Shaping an antibody against a TrmB domain protein

The target is a transcription regulator TrmB N-terminal domain-containing protein from Halalkalicoccus: MNSQQPIANQSEATVEPVPPSLDSSTSKLVYVYLSSSESATIDELHAALDVEKLTLYPILNTLMTANLVTQSEGRYSCQNHSICEMGS

The starting binder is an antibody Fv: VH: QVQLLESGGGLVQPGGSLRLSCAASGFTFDLNFTSWVRQAPGKGLEWVSGIYSINGNTYYADSVKGRFTISRDNSKNTLYLQMNSLRAEDTAVYYCARHDFSFDSDSYSYYWGQGTLVTVSS VL: QSVLTQPPSASGTPGQRVTISCSGSSSNIGSDYVSWYQQLPGTAPKLLIYKNNNRPSGVPDRFSGSKSGTSASLAISGLQSEDEADYYCSAEGDSEPQEVFGGGTKLTVL

Computed backbone of the complex, before any changes:
Amino acid sequence: MNSQQPIANQSEATVEPVPPSLDSSTSKLVYVYLSSSESATIDELHAALDVEKLTLYPILNTLMTANLVTQSEGRYSCQNHSICEMGS
Amino acid sequence: QVQLLESGGGLVQPGGSLRLSCAASGFTFDLNFTSWVRQAPGKGLEWVSGIYSINGNTYYADSVKGRFTISRDNSKNTLYLQMNSLRAEDTAVYYCARHDFSFDSDSYSYYWGQGTLVTVSS
Amino acid sequence: QSVLTQPPSASGTPGQRVTISCSGSSSNIGSDYVSWYQQLPGTAPKLLIYKNNNRPSGVPDRFSGSKSGTSASLAISGLQSEDEADYYCSAEGDSEPQEVFGGGTKLTVL
Repeated sequence: MNSQQPIANQSEATVEPVPPSLDSSTSKLVYVYLSSSESATIDELHAALDVEKLTLYPILNTLMTANLVTQSEGRYSCQNHSICEMGS
Repeated sequence: QVQLLESGGGLVQPGGSLRLSCAASGFTFDLNFTSWVRQAPGKGLEWVSGIYSINGNTYYADSVKGRFTISRDNSKNTLYLQMNSLRAEDTAVYYCARHDFSFDSDSYSYYWGQGTLVTVSS
Repeated sequence: QSVLTQPPSASGTPGQRVTISCSGSSSNIGSDYVSWYQQLPGTAPKLLIYKNNNRPSGVPDRFSGSKSGTSASLAISGLQSEDEADYYCSAEGDSEPQEVFGGGTKLTVL
């Protein structure tokens, strides 16, 4: 069957562990892309970042739970109160 | 080393209920999307339901919404499918299928159990 | 319906190259990766191709995948008798994490 390389454990030594969906290179790419764009659908994020949609959904959900991203009619955008410029 | 083992299939009358289990063992990777996929006799594959490990979000095919409920028991490493209001067209082998993913690597793995047969017949 | 379309059957003789097509739409194949599964008689499906053209460990390099627009193709070169199986393509839909399968292709090795 499929062989699997273990994912290296990443930890912050002085703080509580950050969820992988927020502290990963992929989650940073998603956030940066949305910061520079007015908005994006999951299809546009998939095409632009070459990231599987199955992986994108939990990243986007975590960003929304953290009030960094909002969604309207299938489009995701930065939810900026002071850090990220919202284009919606 | 990794294994998915379905159980709980059997013969049930239309309108009845059944709960399927999928026990996971040997997995060290905790980010996954795990699904139930069914195959009616002599027919193709049909996705039924799925759940994310990280947040517990659930999703259902239209054909089973309101009748089936997917859930997990993390303490037992077990996935469940509660099937209510069963119909003849729900007759199928039900597979547990697990997609492990990573936010930082291009590794990919996708695992299937061997299935459990559900027969809905009067 | 938005079901992926495959030919119901295909055949070849040992050593030949066979291709199996998979047709979808902009809402599935056009906007997501394509996977292929092999199902031997009486067994569970097994992943054969992921992310359009990648093989998991243990899958021979005579299996290859491709995608163009809203269509995908599985190619099997050097056909062997053990390749006799059902083959399914799949993709995710564009609104929720759910998988859409093709109807399957029964490959007969003559």

The site includes target D23 to S27, D43, H46 and much of the stretch from D50 to T62, where an acidic loop leads into a helix bearing L54, Y57, P58 and I59. Numbering runs sequentially along each chain. All the complexes here are computer models, and the binding outcomes drawn from them are predictions, not measurements.

What happens when heavy-chain I54R is paired with light-chain S95N? The mutant scores far below the starting design. Heavy-chain I54 only grazes target S21 and P58, and light-chain S95 grazes target Y57. The mutant cannot be placed reliably on the target, and such faint contacts do not explain why.

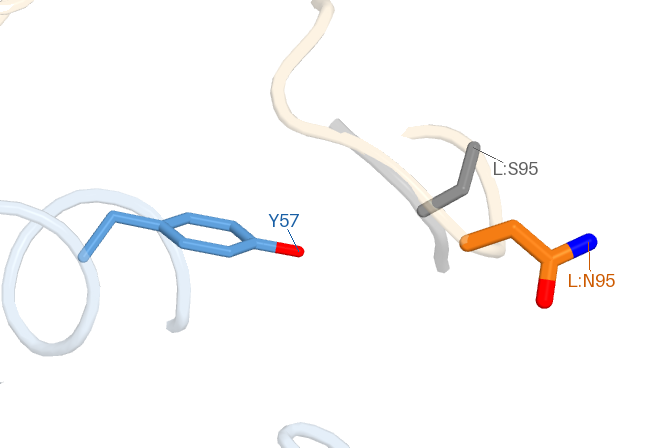
Light-chain S95N beside target Y57, with the old side chain gray, the new one orange and the target blue. Throughout, dashed lines are the polar contacts of just the one model drawn; only those that persist from model to model count as bonds in the text.

How does heavy-chain D106N, in CDR-H3, fare? It is predicted to improve binding and becomes the best design so far. Neither side chain holds a steady contact with the target at this stage. Shedding a negative charge may ease the approach to an acidic surface.

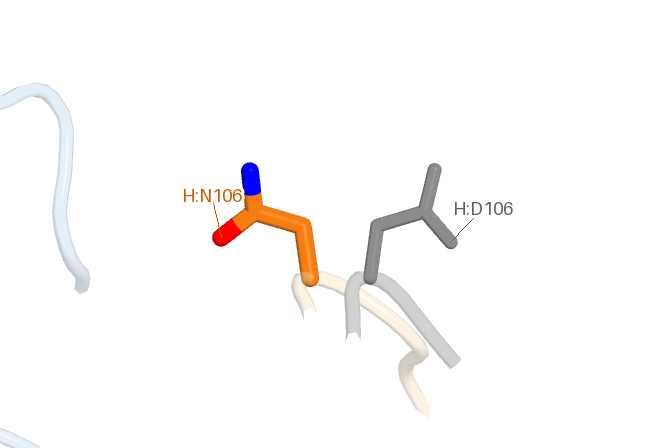
A close view of heavy-chain D106N.

What does heavy-chain H99F, in the same loop, do? It scores far below the best design so far. The histidine hydrogen-bonds to target E52 and rests against E52 and L54, while the mutant has no dependable binding mode. Phenylalanine cannot make that bond, which may matter in these surroundings.

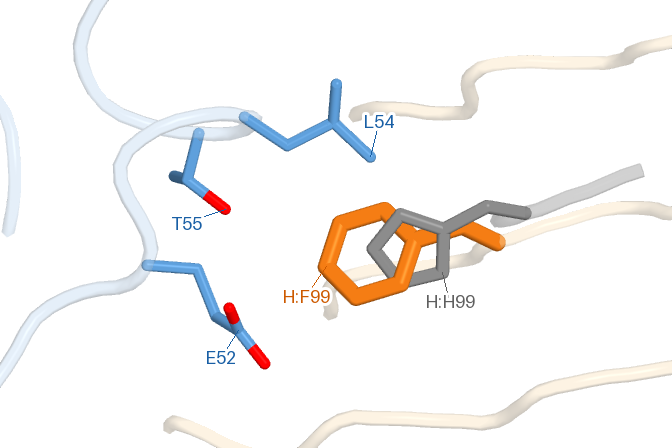
Heavy-chain H99F with target E52, L54 and T55.

What about heavy-chain D104E? This change is predicted to impair binding severely. The CDR-H3 aspartate lies against target S24 and hydrogen-bonds to the S25 backbone, and with glutamate the docking becomes uncertain. Since the charge is unchanged, the extra length is the likely problem.

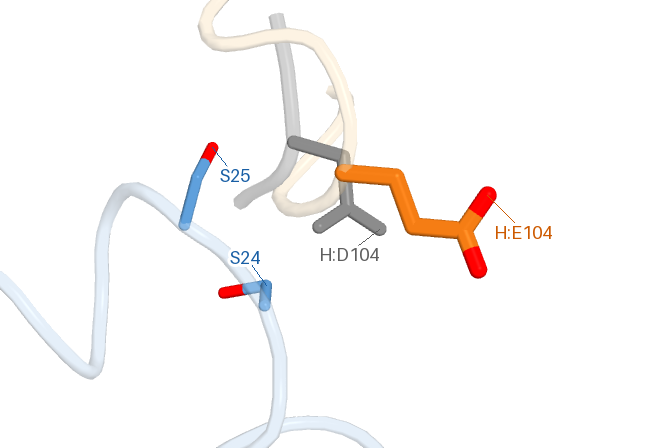
Heavy-chain D104E with target S24 and S25.

How does heavy-chain H99F behave alongside heavy-chain F103Y? The pair scores far below the best design so far. F103, in CDR-H3, nestles among target S21, S24, T55, P58 and I59, with its backbone hydrogen-bonded to T26. No trustworthy complex emerges, but H99F alone has that effect, so this says little about the tyrosine.

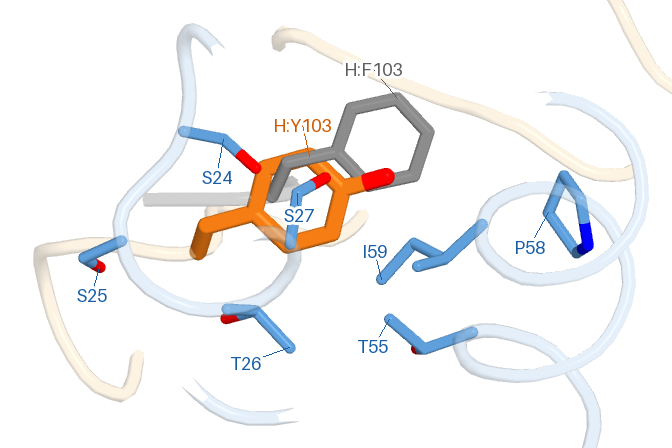
Heavy-chain F103Y with target S24 to S27, T55, P58 and I59.

And if heavy-chain F103Y comes with heavy-chain Y108N? The mutant scores about level with the best design so far and is not kept. Y103 retains most of the ring's packing and the backbone bonds to target T26. N108 swaps packing against target E52 for a hydrogen bond, and heavy-chain Y110 also bonds to E52. Together, the added hydroxyl and the smaller polar residue seem tolerated.

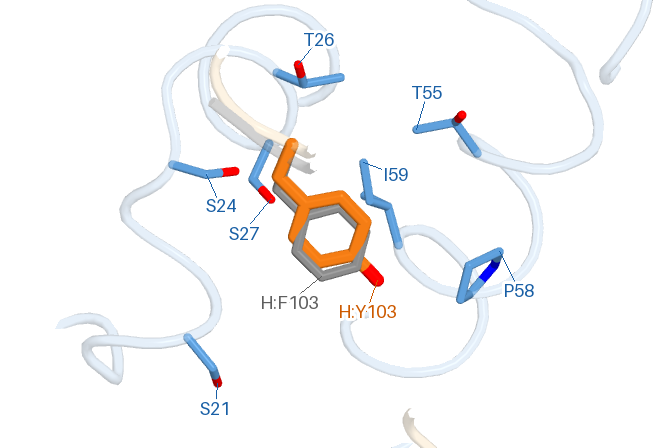
Heavy-chain F103Y near target S24, T26, T55, P58 and I59.

What follows from heavy-chain Y52W, in CDR-H2? It is predicted to impair binding greatly. The tyrosine hydrogen-bonds to the target L54 backbone and presses on L54 and P58, whereas the mutant finds no convincing position. Tryptophan is bulkier and lacks the hydroxyl, so it probably fits this spot poorly.

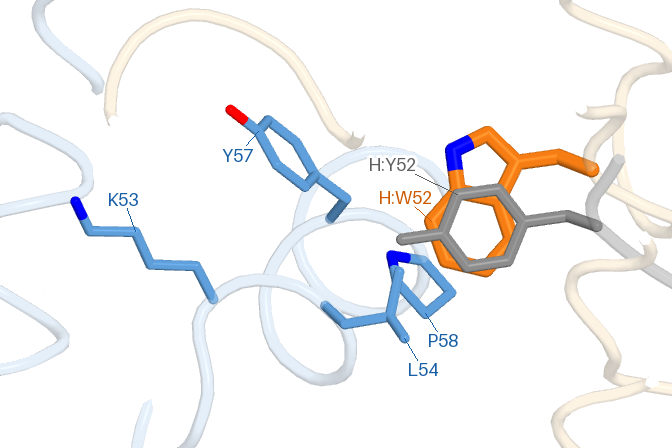
Heavy-chain Y52W with target K53, L54, Y57 and P58.

Where does light-chain Y33L, in CDR-L1, land? It scores far below the best design so far. The tyrosine spans target H46, D50 and E52 and hydrogen-bonds to both the backbone and side chain of D50, while leucine reaches only H46. Light-chain K51 gains a salt bridge to target E52, but contacts with target T26, K53 and L54 are lost elsewhere. The tyrosine may help seat the whole antibody.

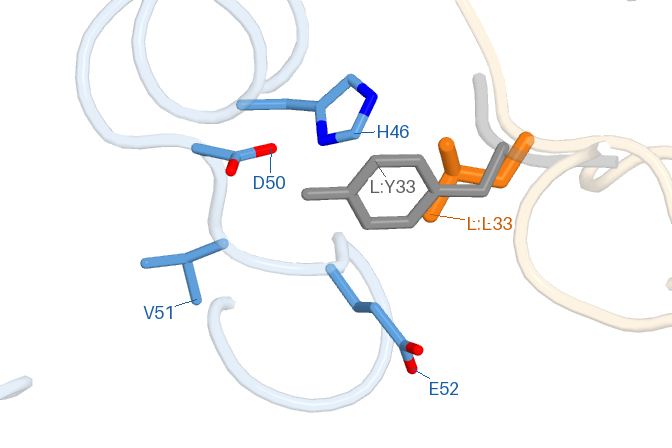
Light-chain Y33L with target H46, D50, V51 and E52.

What comes of combining heavy-chain Y52F and F103Y? This mutant scores below the best design so far. F52 touches target L54, Y57 and P58 but cannot hydrogen-bond to the L54 backbone. Y103 stays well packed, though its backbone-to-backbone bond with target T26 is gone. Since F103Y is tolerated beside Y108N, suspicion falls on the missing hydroxyl at 52, without proof.

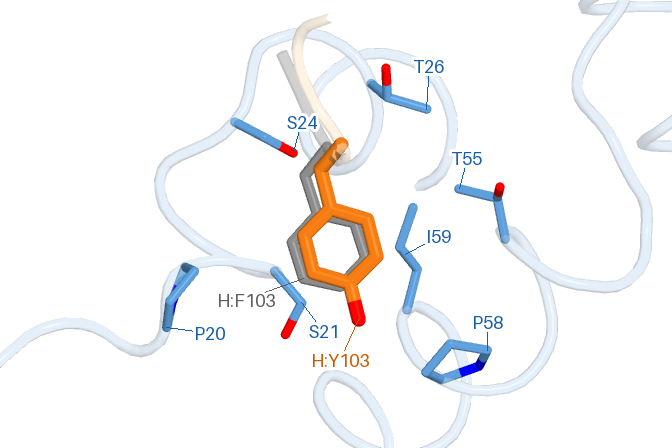
Heavy-chain F103Y among target P20, S21, S24, T26, T55, P58 and I59.

How do light-chain D32E and Y33A work out together? They are predicted to impair binding sharply. D32 leans on target K53, next to Y33 and its hold on target D50, and the mutant's placement is too uncertain to read. Losing the tyrosine is a plausible cause, as with Y33L, but D32E may contribute.

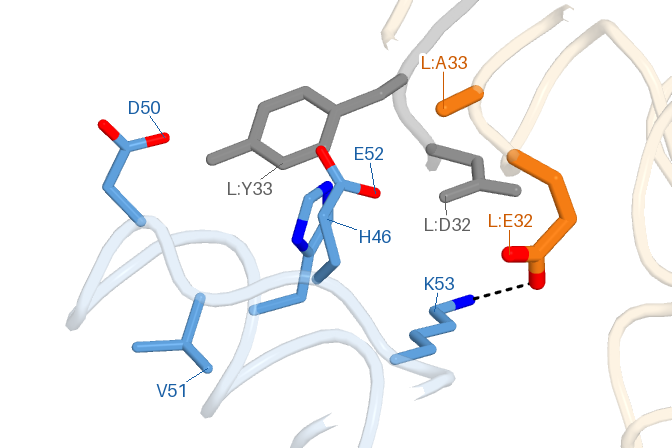
Light-chain D32E and Y33A with target H46 and D50 to K53.

What if heavy-chain H99F is joined by heavy-chain Y108S? The pair scores above the best design so far, and both changes are carried forward. F99 packs against target E52 and L54, while S108 supplies a hydrogen bond to E52 and light-chain K51 forms a salt bridge with it. Light-chain S31 loses a bond to target K53, but light-chain D94 no longer sits close to the like-charged target D43. Given how poorly H99F fares alone, the small serine probably makes room or replaces the histidine as a polar partner for target E52.

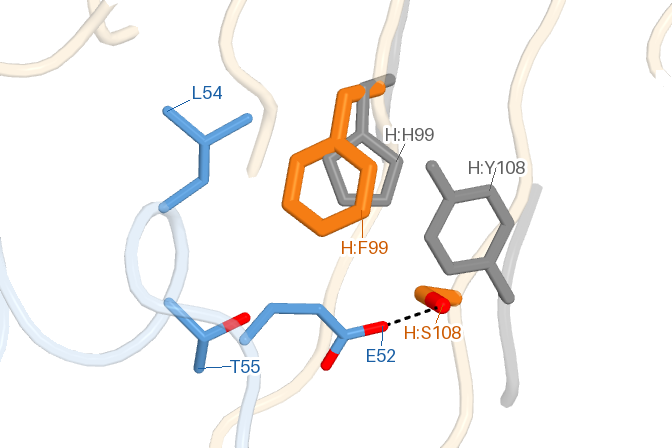
Heavy-chain H99F and Y108S with target E52, L54 and T55.

What is the effect of heavy-chain F103K with heavy-chain S108R? The mutant scores far below the best design so far. R108 forms a salt bridge to target E52, but light-chain K51 loses its own, and light-chain D94 again nears target D43. K103 gives up the packing on target T55, P58 and I59 and the backbone bonds to S24 and T26. A flexible, charged side chain probably suits that largely nonpolar patch badly, though the two effects cannot be separated.

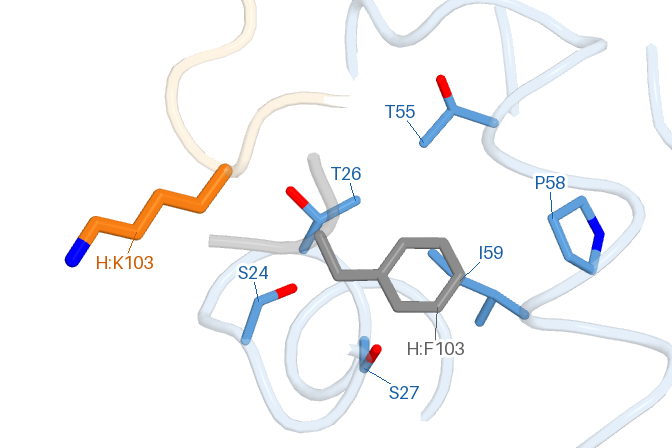
Heavy-chain F103K with target S24, T26, S27, T55, P58 and I59.

How does heavy-chain L31K fare with light-chain D32S? Together they are predicted to improve binding, and this mutant becomes the best design so far. Heavy-chain position 31, in CDR-H1, has no lasting target contact either way. Light-chain S32 only brushes target H46 and K53, giving up the aspartate's salt bridge to K53, while light-chain S31 regains its hydrogen bond there. Heavy-chain F103 loses contact with target S24 and T55. These shifts do not clearly explain the gain.

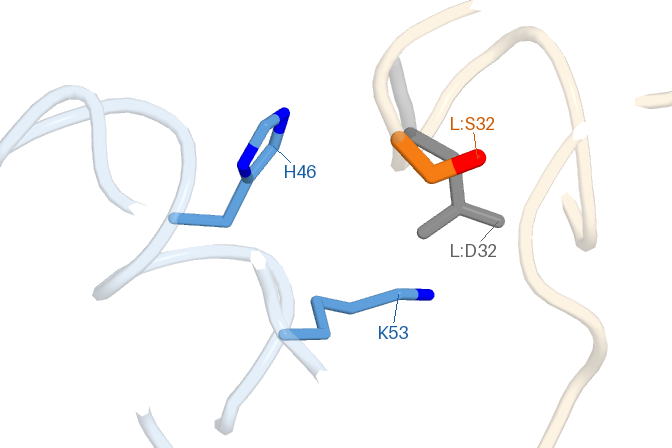
Light-chain D32S with target H46 and K53.

What does light-chain S31H bring? Predicted binding is about unchanged, and the serine stays. Histidine still rests on target D43 and bonds through its backbone to target K53, but the side-chain bond to K53 disappears. That bond seems dispensable here.

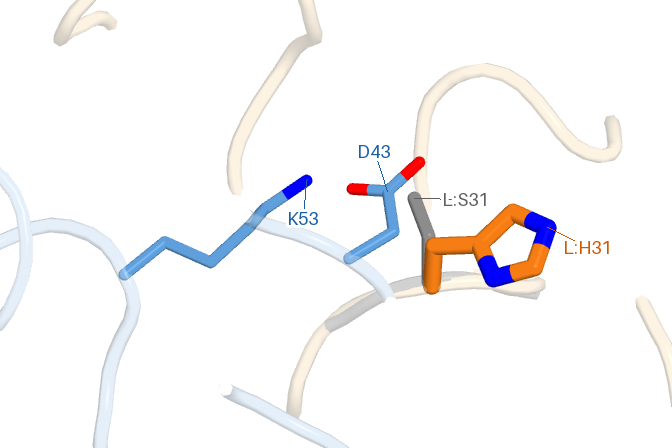
Light-chain S31H with target D43 and K53.

And light-chain Q98S, in CDR-L3? It scores about the same as the best design so far and is not adopted. Both residues merely skim target L54, suggesting a peripheral role. Light-chain D94 moves near the like-charged target D43 at no evident cost.

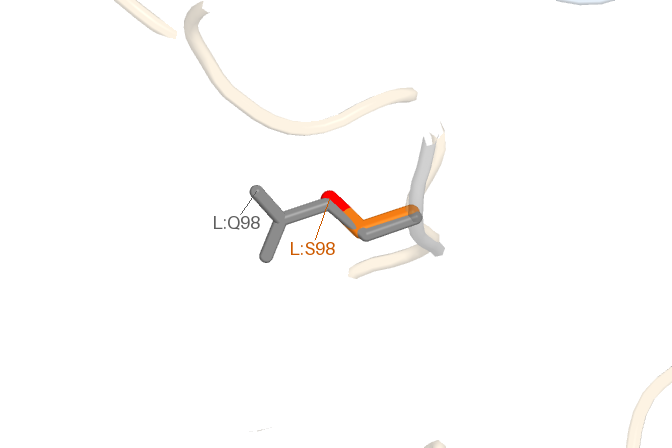
A close view of light-chain Q98S.

What happens with heavy-chain F99P and F103M? The pair is predicted to impair binding heavily. P99 loses target E52 and scarcely reaches L54, while M103 leaves target P58 and I59 for T26, L29 and V51, without the backbone bonds to T26. Heavy-chain F101 also slides from target T55 and P58 to E52. Removing both aromatic rings and adding a rigid proline apparently rearranges how CDR-H3 meets the target.

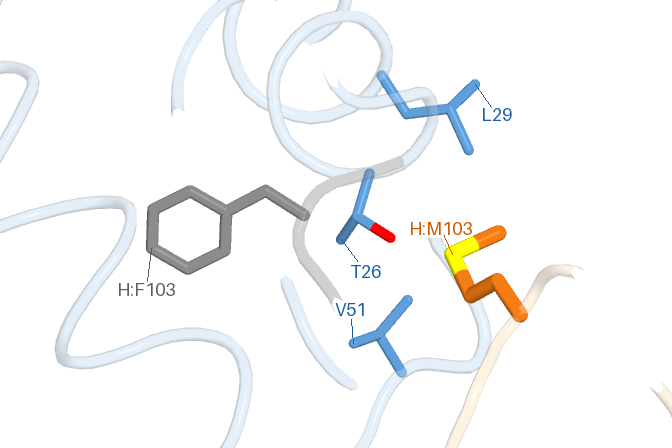
Heavy-chain F103M with target T26, L29 and V51, the old binder overlaid on the new pose.

The best design overall carries heavy-chain L31K, H99F, D106N and Y108S with light-chain D32S, and scores far above the start with a confidently modeled interface: VH: QVQLLESGGGLVQPGGSLRLSCAASGFTFDKNFTSWVRQAPGKGLEWVSGIYSINGNTYYADSVKGRFTISRDNSKNTLYLQMNSLRAEDTAVYYCARFDFSFDSNSSSYYWGQGTLVTVSS VL: QSVLTQPPSASGTPGQRVTISCSGSSSNIGSSYVSWYQQLPGTAPKLLIYKNNNRPSGVPDRFSGSKSGTSASLAISGLQSEDEADYYCSAEGDSEPQEVFGGGTKLTVL

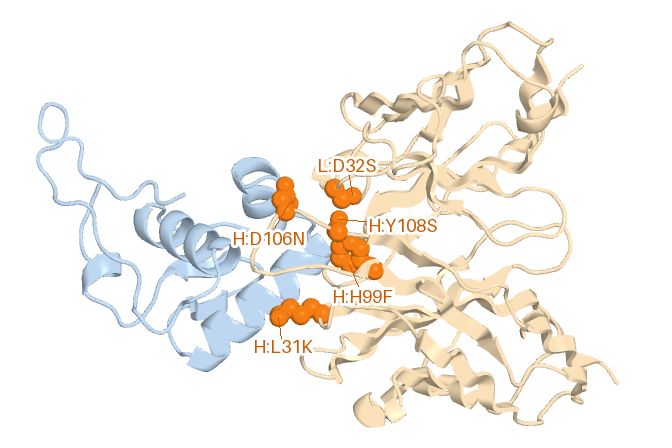
The final complex, with the target pale blue, the binder pale orange and the changed side chains as orange spheres.

The predictions favor aromatic cover for the target helix from L54 to I59, supplied by heavy-chain F33, Y52, F99, F101 and F103. They favor tyrosine at heavy-chain 52 and light-chain 33, where ring packing comes with hydrogen bonds to the target L54 backbone and target D50, respectively. Beside target S24 and S25, they prefer the short aspartate at heavy-chain 104.

Around the target's acidic loop, the models favor neutral polar partners on the heavy chain. In the final complex, heavy-chain N106 bonds to the target D50 backbone, while heavy-chain S108 shares target E52 with the positive light-chain K51. The predictions argue against heavy-chain F99 while Y108 remains, against replacing either key tyrosine or lengthening heavy-chain D104, and, on the evidence of paired changes only, against a nonaromatic residue at heavy-chain 103.